The target was a thymidylate kinase-like domain-containing protein from Bacillaceae.

Target sequence: MEMIILEGNECCFKSTVASKLNEKLDYPIIKGSSFELAQCNNEELYKHFIEFAKNKNVIMDRFIYSNQVYATLYKDYAILTDTQRKSIEEMVFDKAKVYYLYAPDEVIKKRIKSRGDEYVELDMVSKISEMYEQVMFQSGLKLRMLDTNEMTSDEIVEVILADI

Starting nanobody, numbered sequentially along the chain: QVQLQESGGGLVQAGGSLRLSCTVSGRLSDTSALGWFRQAAGKGREFVAAMEWYYGSAYHTDSVKGRFTISKDSAKNTMYLQMNSLKPEDTAVYYCAHRDSLWNLGNIEGYDNWGQGTQVTVSS

Computed backbone of the complex, before any changes:
């Protein structure tokens, strides 16, 4: 029973990797997006993550770590407490593998520009990457960090498939 | 049993470059990873970079991304840290370390074999 958790900044191949994993495994993709949860209070947020934690044989596109990253940077955003995060990690410990997909900040900025997005997000690229490093290094789950500047999405998928 | 020896440290001016080497004696496997850590005077040891030995995947901490590059030479059983655009803040003793797990490479607690360290001093 597997829970494949994909985390990372903008333009780090999360959606592409999720889609390719779905094609190979027939695991549903579930978005643990902090955007959809942005209006929750703490108790509602925690209940949502408990429900996510019950899933097995799934691909999580973002999870509790995305909440911590974005809620720390945006103060109006509800955040899981340390105790709540630890509880969620304990629920999924035996099934979860976390894949932090990253790239150098300048590579991310270039990818965002190629996509044609607004420049406002460029100011946040470095802050988000720094926060992800802090958050991911504190994870109590199995974690691999995969460089999307050095690896293609196909290579990343093959690494993940070899781990399960 | 894995043994590690660092070399290549020294004194360099800000903006300069150094390449550190970590020579490994003993057996490395497909679950081996190697890391670079550094310790500035009066501070704790901190993560710099790590790589999976067999698979080659690498990670660099944000403060060194774009300036430092971890690499290996499998024939020489040696890992490197190429350090470019050095800053006075990079002054530290640099240690290489080994772990027998590909998971959580940033966690210092998982590394159980350490080199003796090599001093890097960056003058302004």
């Amino acid at each position: 029973m597997e829970m494949i958790i994909l985390e990372g900044n903008e333009c780090c191949f999360k959606s592409t990797v999720a889609s390719k994993l779905n094609e190979k495994l027939d695991y549903p993709i579930i978005k643990g997006s902090s955007f959809e949860l942005a209006q929750c209070n703490n108790e509602e947020l925690y209940k949502h993550f408990i429900e996510f934690a019950k899933n097995k044989n799934v691909i999580m596109d973002r999870f509790i770590y995305s909440n911590q990253v974005y809620a720390t940077l945006y103060k109006d955003y509800a955040i899981l407490t340390d105790t709540q995060r630890k509880s969620i990690e304990e629920m999924v410990f035996d099934k979860a593998k976390v894949y932090y997909l990253y790239a150098p900040d300048e590579v991310i900025k270039k990818r965002i520009k190629s996509r044609g997005d607004e420049y406002v997000e460029l100011d946040m690229v470095s802050k988000i990457s720094e926060m992800y490093e802090q958050v991911m290094f504190q994870s109590g789950l199995k974690l691999r960090m995969l460089d999307t500047n050095e690896m293609t999405s196909d290579e990343i998928v093959e690494v993940i498939l070899a781990d399960i | 049993q894995v043994q590690l020896q660092e070399s290549g440290g020294g004194l360099v001016q800000a903006g300069g470059s150094l390449r550190l080497s970590c020579t490994v004696s003993g057996r490395l496997s497909d679950t081996s990873a190697l890391g670079w850590f550094r310790q500035a005077a009066g501070k704790g040891r901190e993560f710099v970079a790590a790589m999976e030995w067999y698979y080659g995947s690498a990670y660099h901490t944000d403060s060194v991304k774009g300036r430092f590059t971890i690499s290996k030479d499998s024939a020489k059983n040696t890992m490197y840290l190429q350090m470019n655009s050095l800053k006075p803040e990079d002054t530290a003793v640099y240690y290489c370390a080994h772990r027998d797990s590909l998971w959580n490479l940033g966690n210092i607690e998982g590394y159980d074999n350490w080199g003796q360290g090599t001093q890097v001093t960056v003058s302004s």

All structures and binding outcomes described here were computed, not measured.

Round 1 made three replacements in the binder: Tyr55 to Lys and Ala58 to Val in CDR2, and Asn104 to Arg in CDR3. Tyr55 had grazed the target's Arg144, and Ala58's backbone had hydrogen-bonded to target Tyr102. Asn104 had hydrogen-bonded through its side chain to the backbone of target Leu141 and Leu143, while also pairing backbones with Leu143 and resting against it. When these were applied, predicted binding weakened sharply, and the starting design remained the parent. No reliable pose emerged, and no single replacement could be blamed.

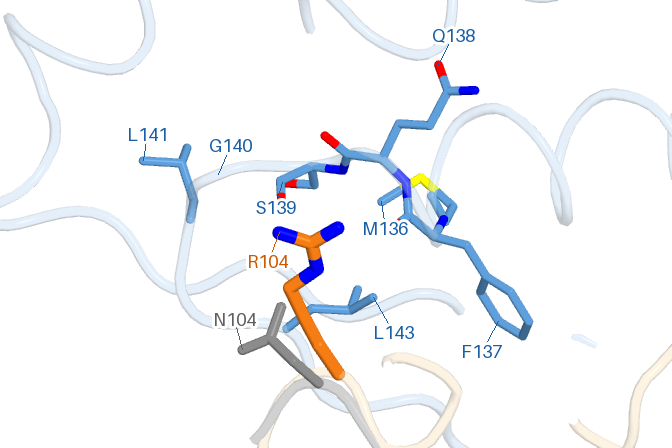
Asn104 to Arg, overlaid on the parent's pose near target Leu141 and Leu143, with the old side chain gray, the new one orange and target residues blue. In every panel, a dashed line is a polar contact in that particular model; the text follows the consensus of the predictions, so the two can differ.

Round 2 changed only Asn104 to Pro, at the residue bonded to target Leu141 and Leu143. With proline introduced, predicted affinity fell steeply. The variant had no dependable pose. Proline lacks both a backbone NH and a side-chain amide, so it probably could not sustain those hydrogen bonds.

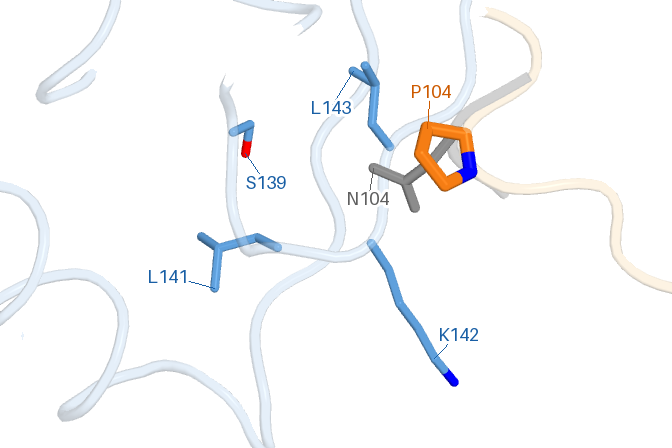
Asn104 to Pro, overlaid on the parent's pose near target Leu141, Lys142 and Leu143.

Round 3 paired Ser57 to Met with Asn104 to Tyr. Ser57, in CDR2, had only brushed target Met145, Leu146 and Met151, while Asn104 held the target backbone. Relative to the parent, the pair made the modelled interaction much weaker. The binder could not be placed with confidence. Loss of the amide was a likely cause, though methionine may have contributed.

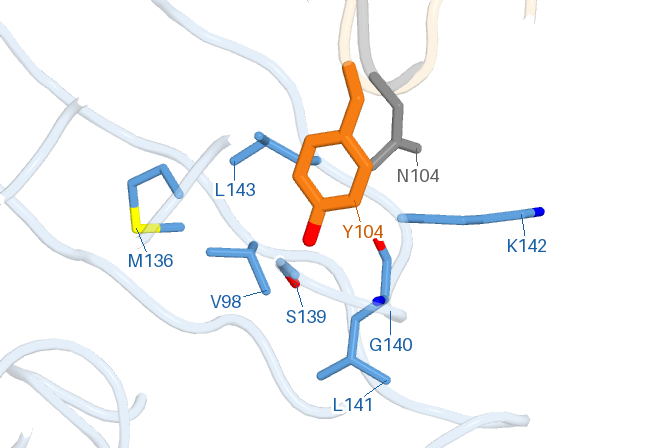
Asn104 to Tyr, overlaid on the parent's pose near target Ser139, Leu141 and Leu143.

Round 4 changed Leu105 to Ile, at a CDR3 position without lasting target contact. Given this replacement, the variant was expected to surpass the parent in binding, and it became the new parent. Ile105 made no lasting contact either. Elsewhere, binder Tyr55 settled against target Val159, Ser57 hydrogen-bonded to the backbone of Asp147, and Lys65 formed a salt bridge with Glu133. Binder Tyr59 left target Tyr100 and Tyr102, and Thr61 lost its bond to Glu133. The benefit seemed indirect, perhaps from a change in loop shape.

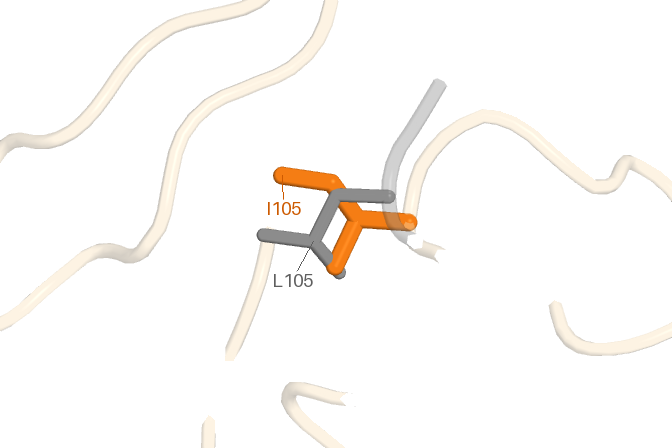
Leu105 to Ile, with no target residue near enough to draw.

Round 5 tried Asn104 to Leu, where the asparagine still bonded to target Leu141 and Leu143. When it was applied, predicted binding weakened greatly. No credible pose was found. Leucine is close to asparagine in size but has no polar side-chain atoms, suggesting that the position needed hydrogen bonding as well as fit.

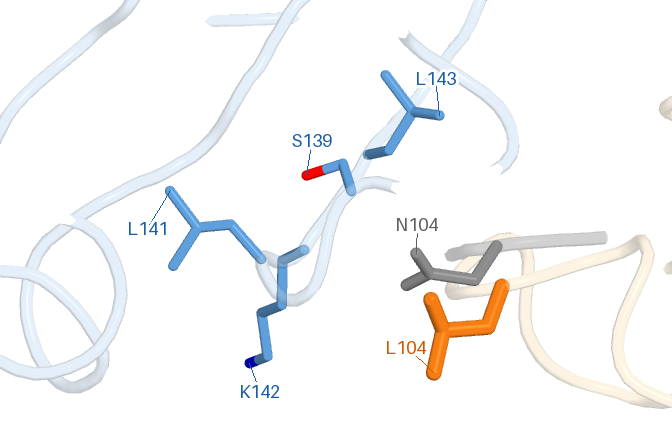
Asn104 to Leu, overlaid on the parent's pose near target Leu141 and Leu143.

Round 6 changed Glu52 to Trp in CDR2, where the glutamate had formed a salt bridge with target Arg144. With tryptophan introduced, computed affinity dropped a long way. Trp52 lay against target Met145, and the three contacts gained in round 4 disappeared, although binder Tyr59 and Asp62 picked up others. Nonpolar packing was apparently a poor substitute for an acid facing the arginine.

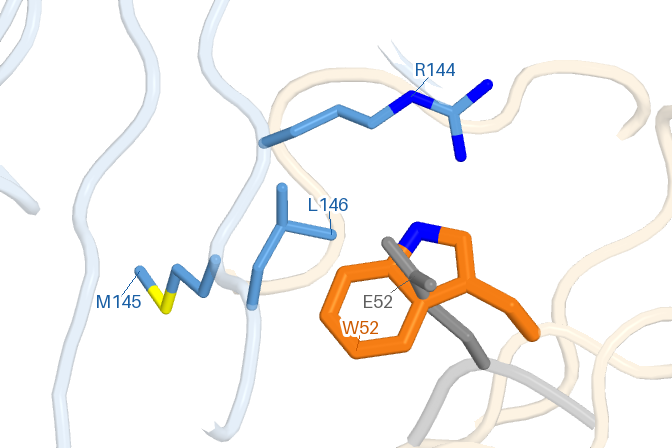
Glu52 to Trp beside target Arg144, Met145 and Leu146.

Round 7 combined Ser57 to Thr, Tyr59 to Gln and Leu102 to Ser. Ser57 had bonded to the backbone of target Asp147, Tyr59 in CDR2 had rested on Met145, and Leu102 in CDR3 on Arg144. Relative to the parent, these made the predicted interaction far weaker. Thr57 traded its hydrogen bond for contact with target Tyr102 and Leu146, while Gln59 and Ser102 kept their predecessors' partners. The lost bond or the reduced nonpolar surface could have been responsible.

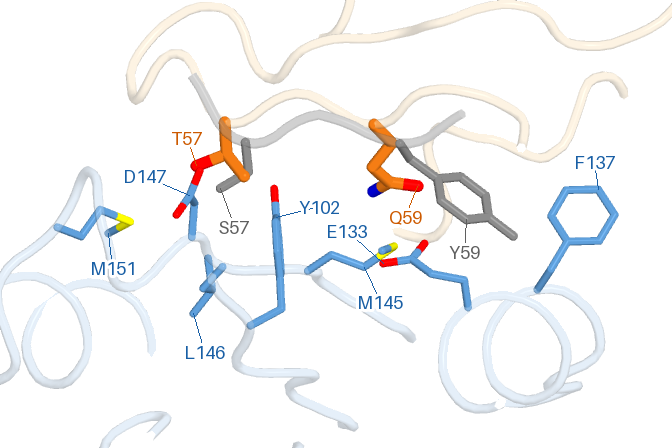
Ser57 to Thr and Tyr59 to Gln near target Tyr102, Met145, Leu146 and Asp147.

Round 8 changed Trp103 to Ser. This CDR3 tryptophan had nestled among target Lys97, Tyr99, Lys142, Leu143, Arg144 and Asp163. Given serine, the variant was expected to fall far short of the parent in binding. Its placement became uncertain. Lysine and arginine have long hydrocarbon stems that can cradle an aromatic ring, and serine was presumably too small to fill the space.

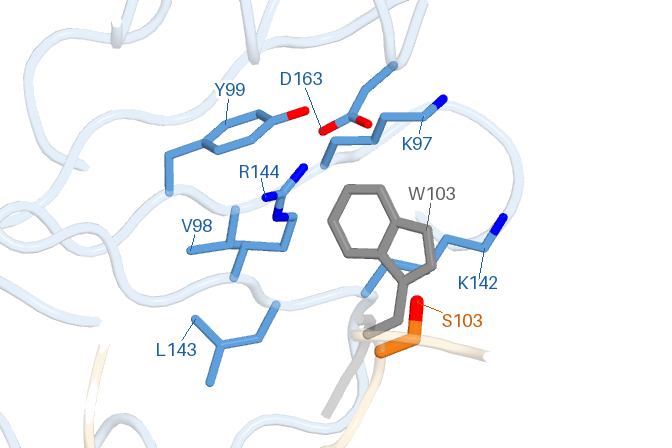
Trp103 to Ser, overlaid on the parent's pose among target Lys97, Tyr99, Lys142, Arg144 and Asp163.

Round 9 introduced Tyr54 to Lys in CDR2 and Asp100 to Gly in CDR3. Neither old residue had consistently touched the target. When both were applied, predicted binding strengthened, and the variant became the parent. The new residues also stayed clear, and the only gain was binder Tyr55 meeting target Met151. A more positive charge might have suited this acidic target, but the contacts did not establish a cause.

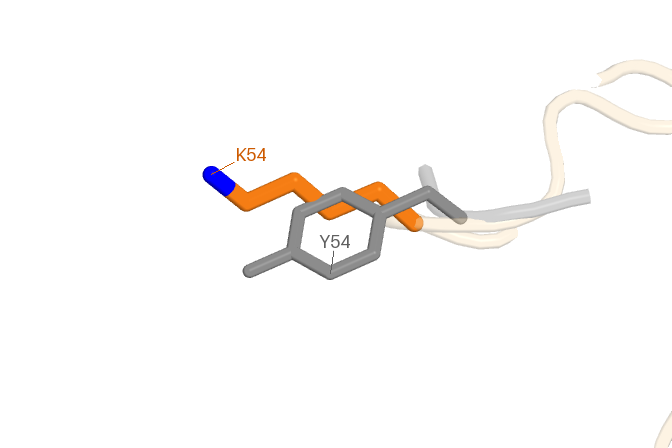
Tyr54 to Lys, with no target residue within drawing range.

Round 10 paired Ala58 to Trp with Asn104 to Asp. Ala58 had bonded to target Tyr102, and Asn104 to Leu141 and Leu143. With these introduced, modelled affinity fell heavily. Trp58 kept the backbone bond, and Asp104 held Leu143 but lost Leu141. Aspartate's side chain cannot donate a hydrogen bond as asparagine's can, which might explain that loss, although the bulky tryptophan could also have hurt.

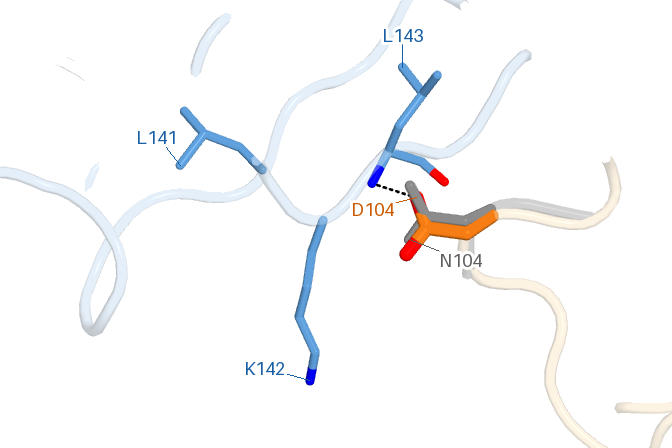
Asn104 to Asp beside target Leu141, Lys142 and Leu143.

Round 11 made three CDR3 replacements: Leu102 to Ile, Trp103 to Phe and Gly106 to Glu. Leu102 had leaned on target Arg144, Trp103 had filled the site between Lys97 and Asp163, and Gly106 had skimmed Phe137. Together they made the predicted interaction neither clearly stronger nor weaker, so the parent was kept. Ile102 stayed on Arg144, Phe103 retained all of tryptophan's partners except Tyr99, and Glu106 reached Phe137 and Met145. Around target Glu133, hydrogen bonds from binder Tyr59 and Thr61 replaced the Lys65 salt bridge. A smaller ring seemed tolerable at 103, though these gains may have masked a cost.

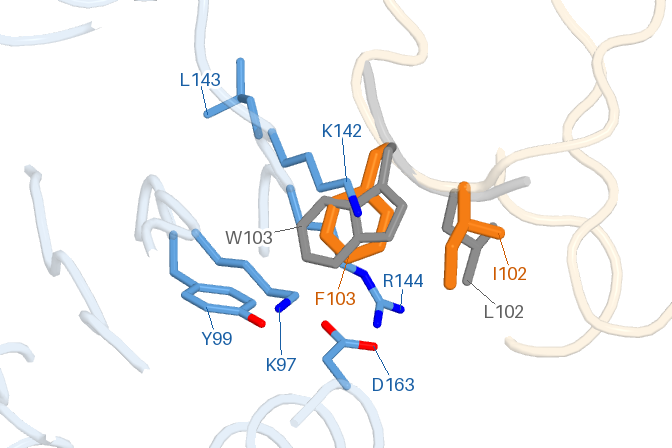
Trp103 to Phe and Leu102 to Ile near target Lys97, Tyr99, Arg144 and Asp163.

Round 12 combined Ser57 to Tyr, Tyr59 to Arg and Asn104 to Trp. Ser57 had contacted target Leu146 and Asp147, Tyr59 had covered Glu133, Phe137 and Met145, and Asn104 had held Leu141 and Leu143. Given these, the variant was expected to bind far less well than the parent. No trustworthy pose resulted, plausibly because bulky or charged groups disturbed both loops at once.

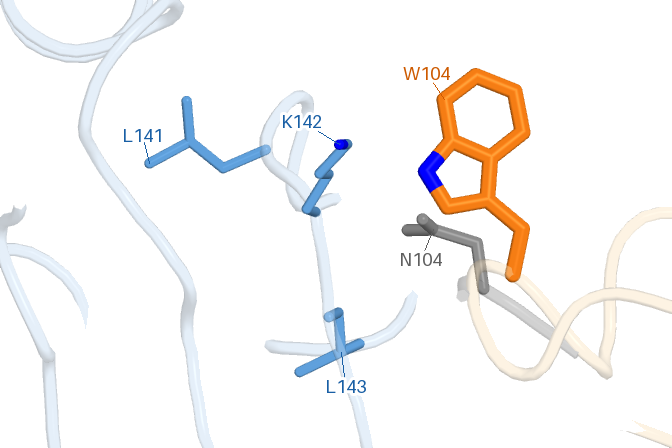
Asn104 to Trp, overlaid on the parent's pose beside target Leu141, Lys142 and Leu143.

Round 13 revisited those positions and their target partners with Ser57 to Thr, Tyr59 to Asn and Asn104 to Gly. When these were applied, computed binding weakened severely. The pose was again unresolved. Glycine could hardly have crowded the site, so the missing amide or the missing tyrosine ring offered a likelier explanation.

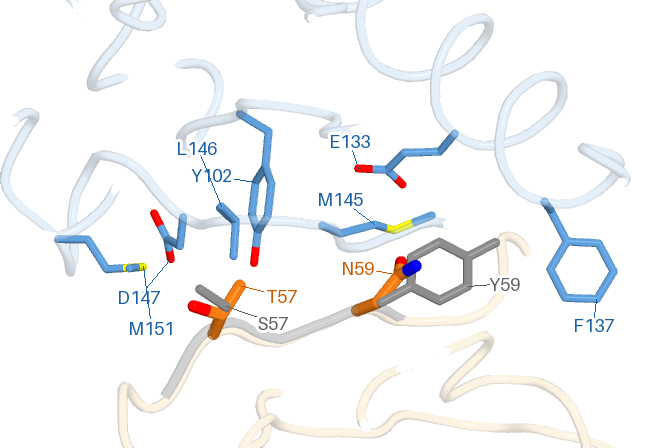
Ser57 to Thr and Tyr59 to Asn, overlaid on the parent's pose near target Glu133, Phe137, Met145 and Asp147.

Round 14 paired Tyr59 to Met with Asn104 to Ile, changing the ring over target Phe137 and Met145 and the amide at Leu141 and Leu143. With both introduced, predicted affinity fell sharply. No convincing complex formed. Like leucine, isoleucine offered no side-chain hydrogen bonds, which may have been enough whatever methionine did.

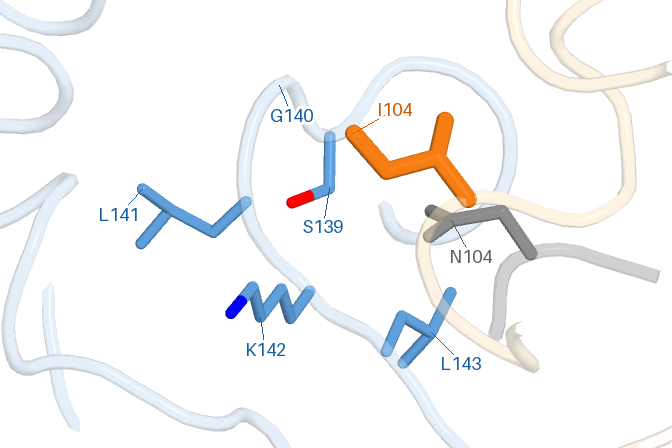
Asn104 to Ile, overlaid on the parent's pose near target Leu141 and Leu143.

Round 15 made Glu52 to Pro and Ser57 to Gly. Glu52 had paired with target Arg144, while Ser57 had touched Leu146 and bonded to Asp147. Relative to the parent, these made the modelled interaction much weaker. Pro52 had no persistent contact, and Gly57 merely grazed the surface. As in round 6, losing the salt bridge was a likely cost, here confounded with losing the serine's bond.

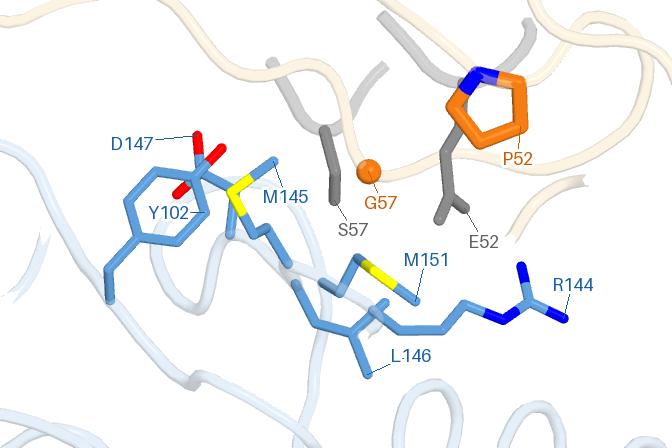
Ser57 to Gly and Glu52 to Pro near target Arg144, Met145 and Asp147.

Round 16 combined Tyr55 to Arg, Leu102 to Gln and Asn104 to Tyr. Tyr55 had lain against target Met151, Glu155 and Val159, Leu102 against Arg144, and Asn104 along Leu141 and Leu143. Given these, the variant was expected to fall well below the parent in binding. It yielded no reliable pose. Earlier rounds made the loss of Asn104 the leading suspect.

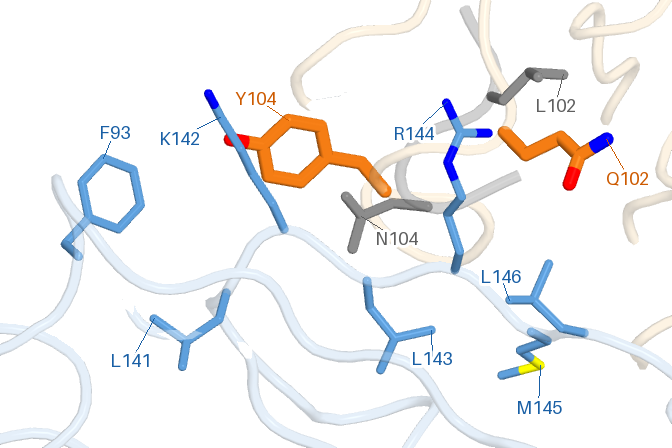
Asn104 to Tyr and Leu102 to Gln, overlaid on the parent's pose near target Leu141, Leu143 and Arg144.

Round 17 combined Tyr55 to Arg, Leu102 to Trp and Asn107 to Gln. The first two had the contacts just described, and Asn107 in CDR3 had no regular partner. When these were applied, predicted binding strengthened, and the variant became the parent. The pose shifted. Trp102 lay on target Arg144, and Gln107 rested on Phe137 while hydrogen-bonding to the backbone of Phe137 and Ser139. Binder Tyr59 regained target Tyr102 and, along with Thr61, bonded to Glu133, while the Ser57 bond and Lys65 salt bridge were lost. Glutamine's longer reach and tryptophan's broad face may have outweighed placing Arg55 near the like-charged Arg144, but none was tested alone.

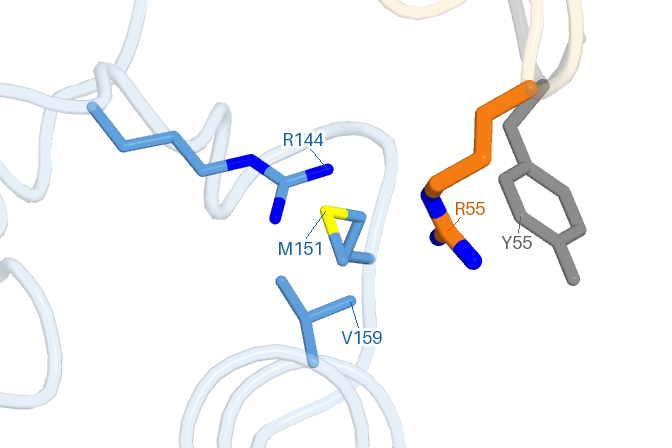
Tyr55 to Arg near target Arg144, Met151 and Val159, with the old binder overlaid on the new pose.

Round 18 paired Tyr59 to Ala with Trp102 to Gln. Tyr59 had touched target Tyr102, Phe137 and Met145 and both touched and hydrogen-bonded to Glu133, while Trp102 had covered Arg144. With these introduced, predicted affinity fell steeply. Ala59 reached only Met145, and Gln102 stayed on Arg144. Binder Thr61 lost its bond to Glu133 and Gln107 its packing on Phe137. New polar contacts, including the restored Lys65 salt bridge, apparently could not make up for removing two aromatic rings.

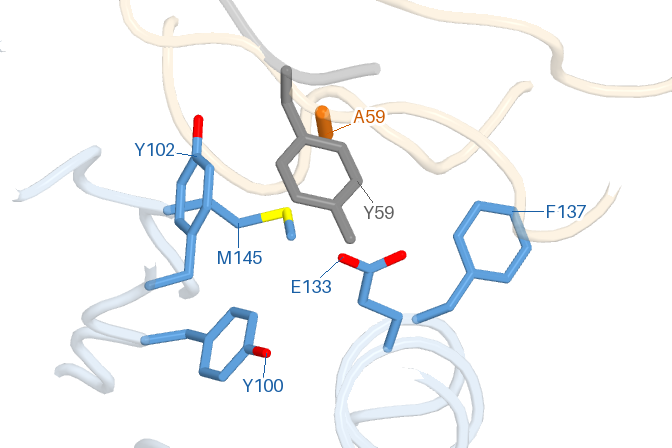
Tyr59 to Ala near target Tyr102, Glu133, Phe137 and Met145.

The best design was the round 17 variant, carrying Tyr54 to Lys, Tyr55 to Arg, Asp100 to Gly, Leu102 to Trp, Leu105 to Ile and Asn107 to Gln. It was predicted to bind far better than the starting nanobody, with a confidently modelled interface.

Its sequence: QVQLQESGGGLVQAGGSLRLSCTVSGRLSDTSALGWFRQAAGKGREFVAAMEWKRGSAYHTDSVKGRFTISKDSAKNTMYLQMNSLKPEDTAVYYCAHRGSWWNIGQIEGYDNWGQGTQVTVSS

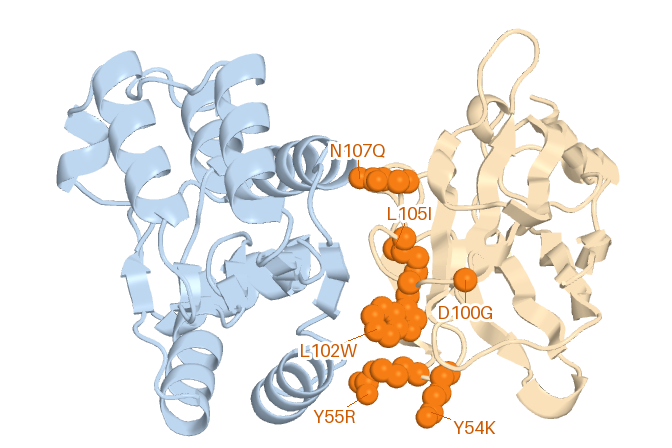
The final complex, with the target pale blue, the binder pale orange and side chains that differ from the start as orange spheres.

The predictions favored a binder that gripped the target's stretch from Leu141 to Met145. That meant asparagine at binder position 104 for the exposed backbone, an aromatic ring at 103 among target Lys97, Lys142 and Arg144, and glutamate at 52 opposite Arg144. With less certainty, since these positions changed only alongside others, they favored tyrosine at 59 across target Glu133, Phe137 and Met145, a sizeable hydrophobic side chain at 102, and glutamine at 107 reaching the backbone of target Phe137 and Ser139. Binder framework residues Phe47, Thr61 and Asp62 supported the contact with the target helix, and positions without direct contact also offered gains. The changes to avoid were replacing Asn104, shrinking Trp103 to a small polar residue, removing the acid at 52 and, more tentatively, giving up the ring at 59.